The target is an ArsR family transcriptional regulator from Gammaproteobacteria, or possibly a single domain of it. Its site is largely helical and combines a stretch near the N-terminus with another near the C-terminus.

Target sequence: MTNRLTANNLADMKERAPEVAELLRFMATPSRLLLLCQLSQGESTVGALEEATGIRQPALSQQLAELRQRHLVTTRRESRSVFYRINDSRVEAMLVAMHRIFCVDQSDDRE

The starting design is a helical minibinder: SNQEEKDKKKLKKLMEEFSALVEALENSKDEKERKKLGIAMVFVLAAMVVLVQESGSEKLDEALENFVNDIYSKHPEAAEAVNEGMKKFFS

Predicted complex (target, then binder):
């Protein structure tokens, strides 16, 4: 099973790639990437996200609602504040990949 | 054509990124980091597959298959990490 699956995971990916691509396309807008990168550093209120990212209302709330609808972020309430946090291990992994791609000592990272 | 050369350059860059993730996997002993690397490898693999499919190029499709087969033969843990990451994506 494992030997055939090694050859088959590329074939499986060829069949499933549109699903992955849709998630990538959703996440790849500049404003969503900024929000997700900010949230990767910790949970934040809407006001803190607006200050950190520069994304203005109402677009900021719309972006957060779309992320929440897709279950990529979630909220908790503390008193009168709502805090957003990342709620998806795939998103965390994608941010790791992007960090490695863009944080740029590729030739020196070997050892 | 000009578009084929652009697609070839993009594929080459993604292959380099995939190889960097394989190297990071081989050097990591942290199980949580290794799981994240596997999922990241799924993303980069999917990006390569979509690029090749949209290109319509049989040459790029063959190049991708040869690259993946070569990586998996030299780094069998990479194949397992992709398998585990795909389970997470599609279950």
């Amino acid at each position: 099973m494992t030997n055939r699956l090694t050859a088959n995971n590329l074939a499986d990916m060829k069949e499933r790639a549109p699903e992955v691509a849709e998630l990538l396309r959703f996440m790849a807008t500049p404003s969503r990437l900024l929000l997700l990168c900010q949230l990767s550093q910790g949970e934040s209120t809407v006001g803190a996200l607006e200050e950190a990212t520069g994304i203005r209302q109402p677009a900021l709330s719309q972006q957060l609602a779309e992320l929440r609808q897709r279950h990529l972020v979630t909220t908790r309430r503390e008193s009168r504040s709502v805090f957003y946090r990342i709620n998806d291990s795939r998103v965390e992994a994608m941010l790791v990949a992007m960090h490695r791609i863009f944080c740029v000592d590729q030739s020196d990272d070997r050892e | 054509s000009n578009q084929e050369e652009k697609d070839k350059k993009k594929l080459k860059k993604l292959m380099e990124e995939f190889s960097a993730l394989v190297e990071a996997l081989e050097n990591s002993k942290d199980e949580k980091e290794r799981k994240k690397l596997g999922i990241a490898m799924v993303f980069v693999l999917a990006a390569m597959v979509v690029l090749v499919q949209e290109s319509g190029s049989e040459k790029l499709d063959e190049a991708l298959e040869n690259f993946v087969n070569d990586i998996y033969s030299k780094h069998p843990e990479a194949a397992e990490a992709v398998n585990e990451g795909m389970k997470k994506f599609f279950s």

All structures and binding effects described here are predictions, obtained by evaluating modelled interfaces rather than by measurement.

The first round takes the starting design as the reference and introduces D61S/Y72S in helix 3. Binder Asp61 forms a salt bridge with target Lys14, while Tyr72 rests against target Thr6 and hydrogen-bonds to Asn9. Relative to the reference, predicted affinity is lowered. The mutant cannot be placed reliably on the target, so lost polar anchoring is only a plausible explanation.

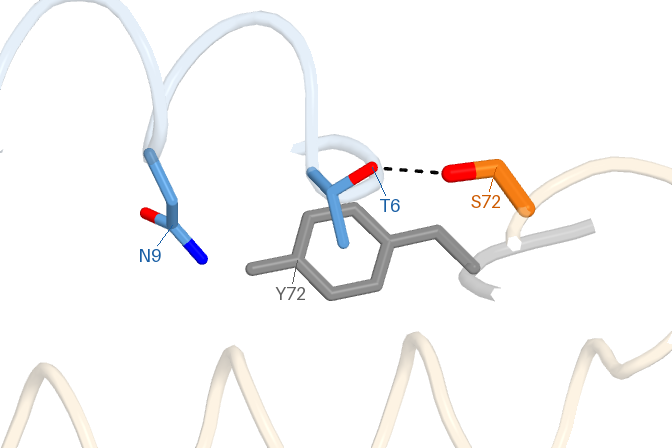
Y72S near target Thr6 and Asn9, with the old side chain gray, the new one orange and target residues blue. Here and below, any dashes link polar atoms that lie close in one sampled model; the description keeps to bonds found in a majority of the models.

L21M/A79T alters peripheral positions: Leu21 grazes target Arg100, and Ala79 grazes target Thr6 and Asn9. With these mutations, the binder is expected to bind about equally well. Met21 finds no lasting partner and Thr79 remains marginal, which may explain the indifference.

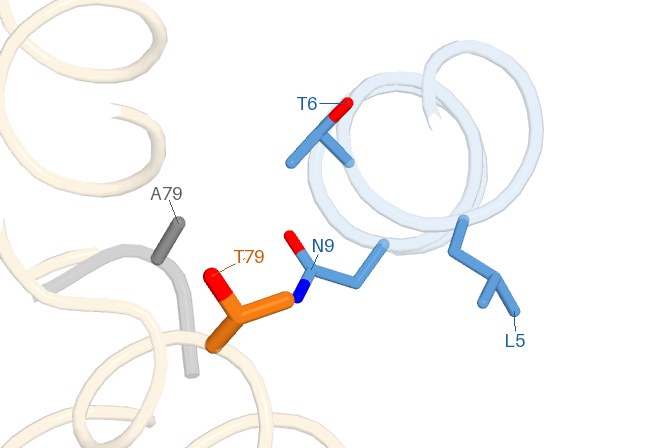
A79T beside target Leu5, Thr6 and Asn9.

In helix 2, K36I/I39M replaces a lysine that pairs with target Glu92 and touches Ala93, and an isoleucine lying against target Arg90 and Ala93. The pair neither helps nor hurts computed binding appreciably. Ile36 reaches target Val96 and Met39 retains Ala93, so nonpolar contact may offset the lost salt bridge.

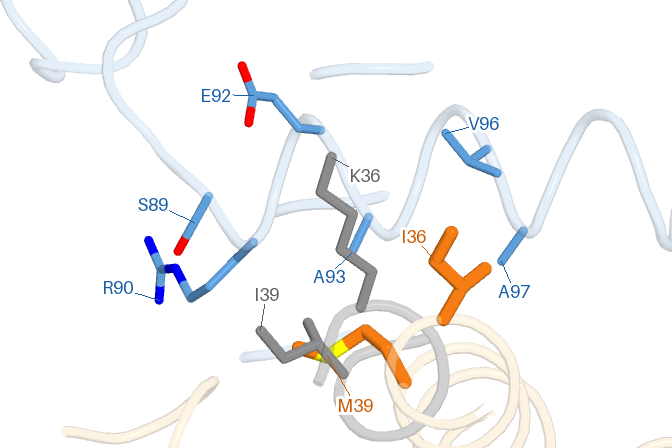
K36I/I39M facing target Arg90, Glu92, Ala93 and Val96.

E17Q/F89M changes Glu17, which touches target Ile101, and Phe89, which meets target Val20, Leu23 and Arg90. The complex is predicted to be about as stable as before. Gln17 shifts to target Phe102, and Met89 keeps only Arg90. A long, flexible side chain appears tolerable at position 89.

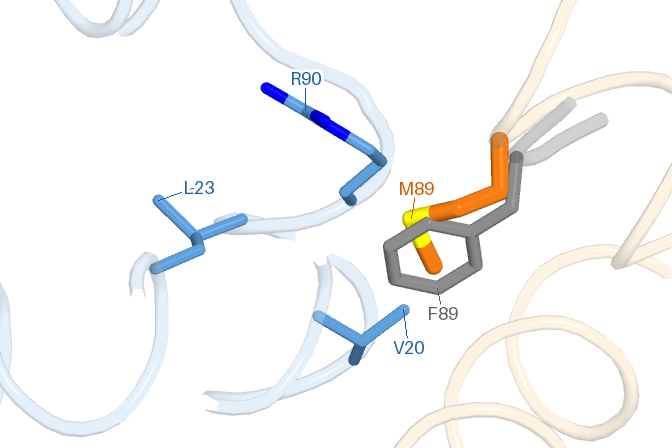
F89M with target Val20, Leu23 and Arg90.

E33D/V68M involves the salt bridge from Glu33 to target Arg100 and the contact of Val68 with target Leu10. What it produces in the model is essentially unaltered binding. Both replacements keep their partners, probably because the acidic and hydrophobic characters are conserved.

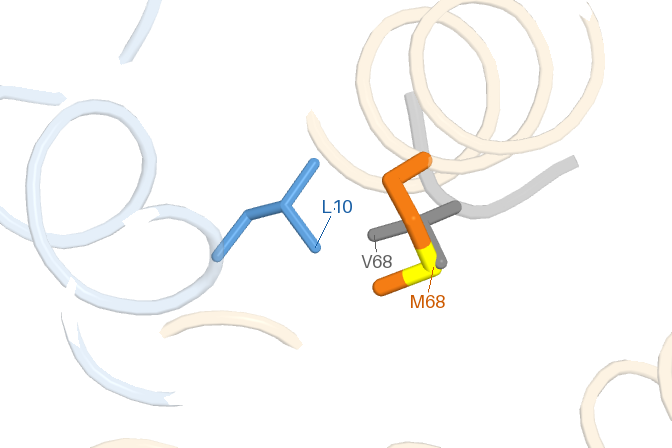
V68M next to target Leu10.

Consider A40Q/A79N, where Ala40 sits against target Ala97 and Ala79 scarcely reaches target Thr6 and Asn9. Predicted affinity is raised, and this design becomes the reference. Gln40 lies across target Ala93 and Val96, while Asn79 hydrogen-bonds to target Asn9, as threonine did not. The longer amide side chains may span gaps left by alanine, although their contributions cannot be separated.

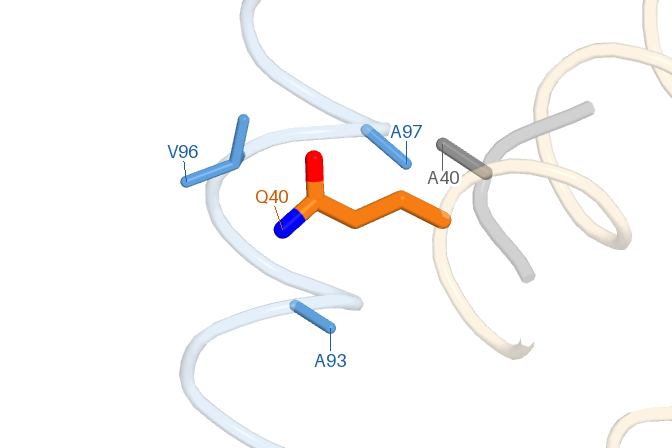
A40Q opposite target Ala93, Val96 and Ala97.

E17L/V49I replaces Glu17, now paired with target Arg100, and Val49, which contacts target Met13 and Lys14. The binder is predicted to bind about as well as the reference. Leu17 trades the salt bridge for contact with target Ile101, and Ile49 adds target Ala17. Gains and losses, including several elsewhere, seem to cancel.

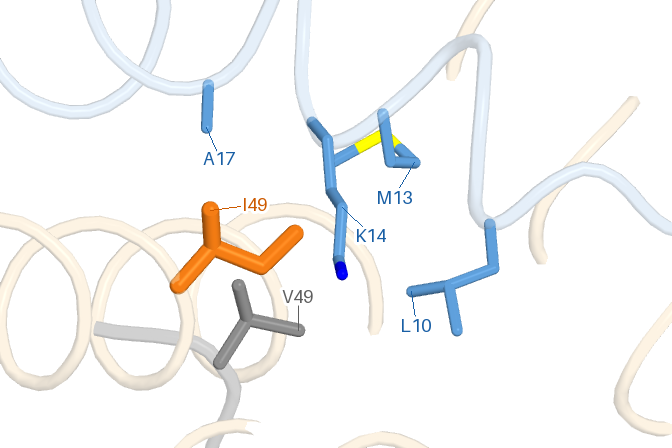
V49I among target Leu10, Met13, Lys14 and Ala17.

Y72F/F89V removes the hydroxyl of Tyr72, a residue hydrogen-bonded to target Asn9, and shortens Phe89, which contacts target Val20 and Leu23 and has a backbone hydrogen bond with Arg90. These mutations hurt computed binding. No dependable bound arrangement emerges, and either the missing hydroxyl or the reduced bulk could be responsible.

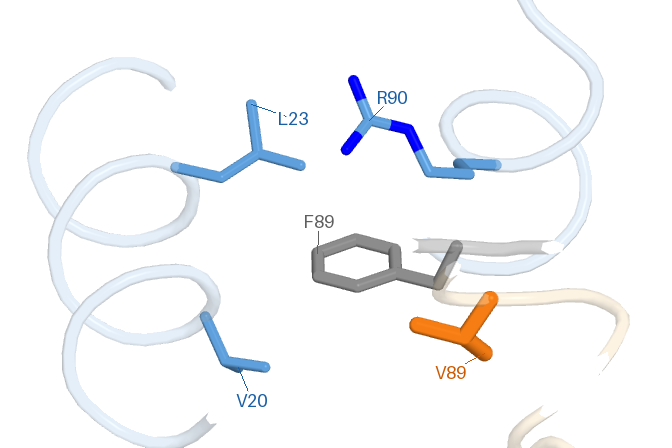
F89V with target Val20, Leu23 and Arg90.

K36F/I39L acts on Lys36, now only skimming target Glu92 and Ala93, and Ile39, which lies against target Arg90 and Ala93. The modelled complex is far more stable, and both mutations enter the reference. Phe36 covers target Glu92, Ala93 and Val96, while Leu39 moves to target Ser89. Binder Phe43 and Phe89 also gain target Met98 and Met94, respectively. A broad ring may suit the shallow surface around Ala93 better than the isoleucine tried earlier, though Leu39 may share the credit.

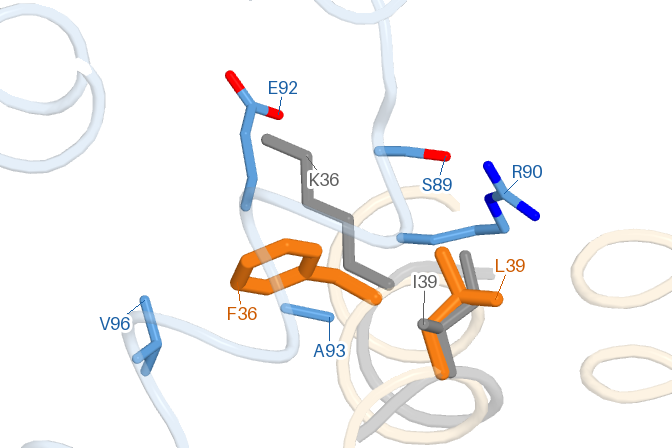
K36F/I39L facing target Ser89, Glu92, Ala93 and Val96.

Q40A/Q53M removes Gln40, which spans target Ala93, Val96 and Ala97, and Gln53, which hydrogen-bonds to the backbone of target Lys14. The predicted result is much weaker binding. Both replacements make only glancing contact, presumably because alanine lacks the reach and methionine has no side-chain hydrogen-bond donor.

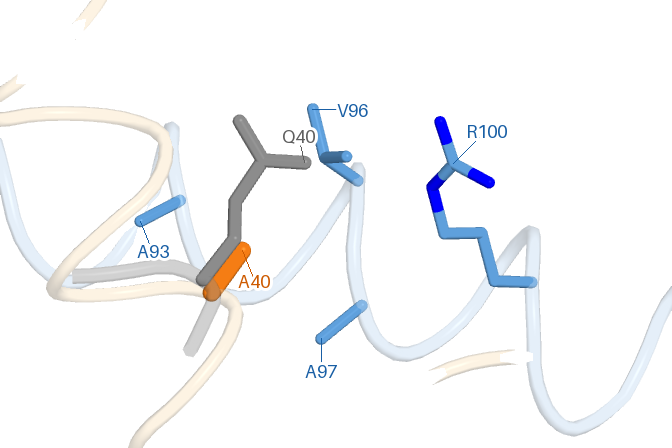
Q40A opposite target Ala93, Val96, Ala97 and Arg100.

In V49L/N69H, the original valine sits among target Met13, Lys14 and Ala17, and the asparagine brushes target Thr6 and Ala7. Computed affinity is sharply lowered. Leu49 adds target Leu10, but His69 has no stable partner, and binder Ala46 and Phe90 lose target Met13. Leucine may disturb neighbouring packing in a way that the differently branched isoleucine does not, or the histidine may fit poorly.

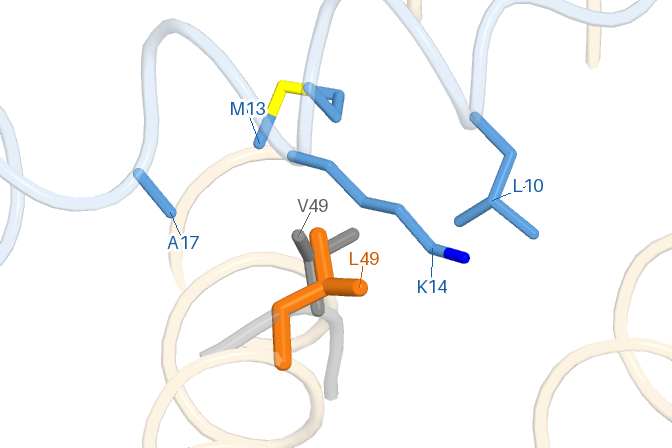
V49L among target Leu10, Met13, Lys14 and Ala17.

K13Q/F89L changes binder Lys13, which bonds to the backbone of target Ile101 and pairs with Asp105, and Phe89, set against target Val20, Arg90 and Met94. The binder is expected to bind far worse. Gln13 disengages and Leu89 hardly reaches the target, suggesting a cost from lost charge pairing, poorer hydrophobic filling or both.

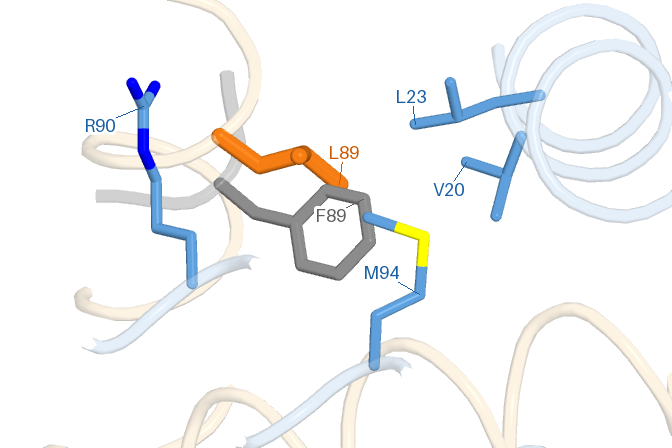
F89L with target Val20, Leu23, Arg90 and Met94.

Y72F/F90L alters Tyr72, still bonded to target Asn9, and Phe90, which contacts target Met13, Arg16, Glu19 and Val20. The pair greatly hurts predicted binding. Without a reliable model of the complex, new contacts cannot be assigned. Both rounds containing Y72F fare poorly, but each also removes an aromatic ring elsewhere, so the role of the hydroxyl remains uncertain.

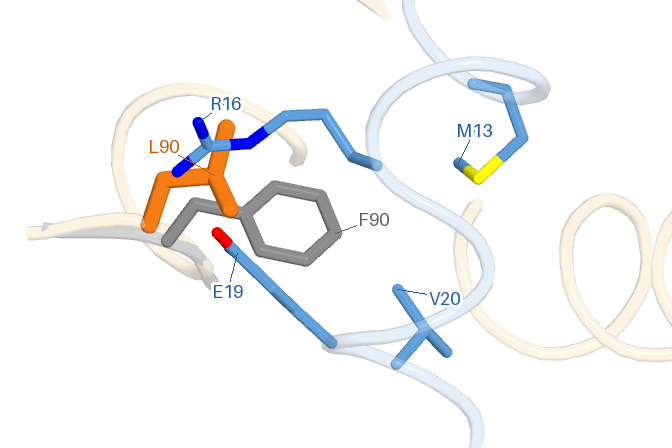
F90L beside target Met13, Arg16, Glu19 and Val20.

L45V/K88T shortens Leu45, which rests on target Met13, and Lys88, at the fringe of target Ser89 and Arg90. The complex is predicted to be less stable. The same contacts persist and do not explain the decline.

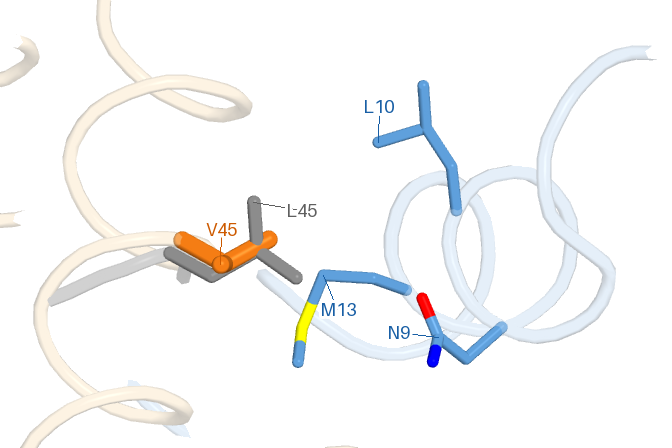
L45V near target Asn9, Leu10 and Met13.

L39E/Q53W replaces the leucine against target Ser89 and the glutamine bonded to the backbone of target Lys14. It produces weaker binding in the model. Glu39 makes little contact, while Trp53 gives up the hydrogen bond and lies over target Ala17, Pro18 and Ala21. Binder Val49 and Val50 both lose Ala17, suggesting that the large ring displaces its neighbours.

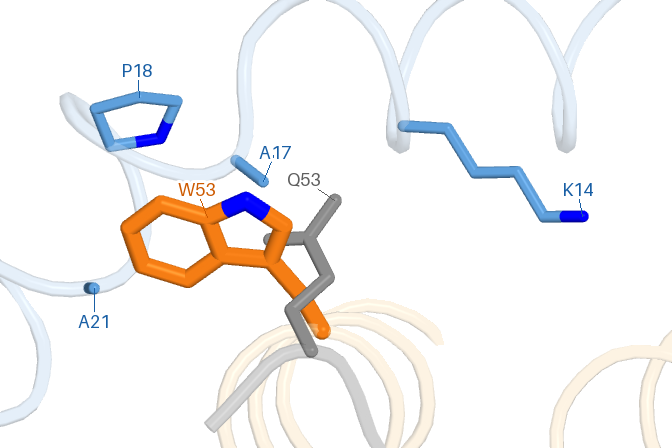
Q53W with target Lys14, Ala17, Pro18 and Ala21.

Consider V50I/K88E, where Val50 touches target Ala17 and Lys88 skims target Ser89 and Arg90. Predicted affinity is raised, and both mutations are kept. Ile50 now meets target Ala21, while Glu88 remains peripheral. The added carbon may improve the fit, or the reversed charge may suit nearby target Arg90, although no salt bridge appears.

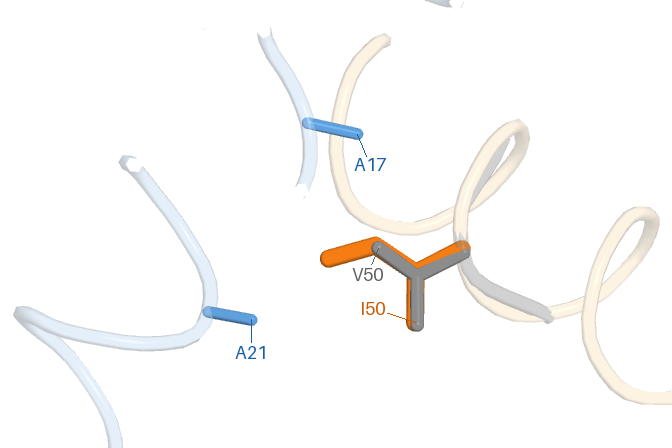
V50I beside target Ala17 and Ala21.

The best design thus carries K36F/I39L/A40Q/V50I/A79N/K88E. Its interface is modelled with confidence, and it is predicted to bind far better than the starting design.

Final sequence: SNQEEKDKKKLKKLMEEFSALVEALENSKDEKERKFLGLQMVFVLAAMVILVQESGSEKLDEALENFVNDIYSKHPEANEAVNEGMKEFFS

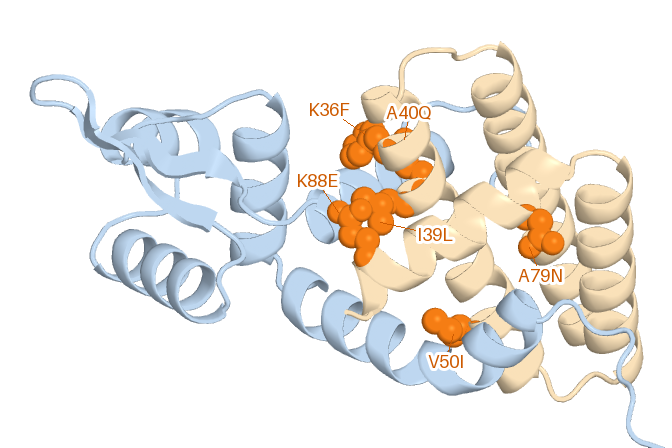
The final complex, with the target pale blue, the binder pale orange and the mutated side chains as orange spheres.

The predictions favor a hydrophobic centre, with binder Phe43, Phe89 and Phe90 gathered around target Val20, and Leu45, Val49 and Ile50 following the target helix from Met13 to Ala21. Along the target surface from Ser89 to Val96, they favor an aromatic ring at binder position 36 together with leucine at 39 and glutamine at 40. Polar side chains complete the preferred interface: binder Tyr72, Asn79 and Asn83 hydrogen-bond to target Asn9, binder Gln53 and Asp61 engage target Lys14, and binder Lys13 reaches the backbone of target Ile101.

The predictions disfavor designs that strip these polar groups, put valine or leucine in place of binder Phe89, put leucine at position 49 or 90, or carry L45V/K88T. Because every round pairs its mutations, these preferences are firmer for the combinations than for any single residue.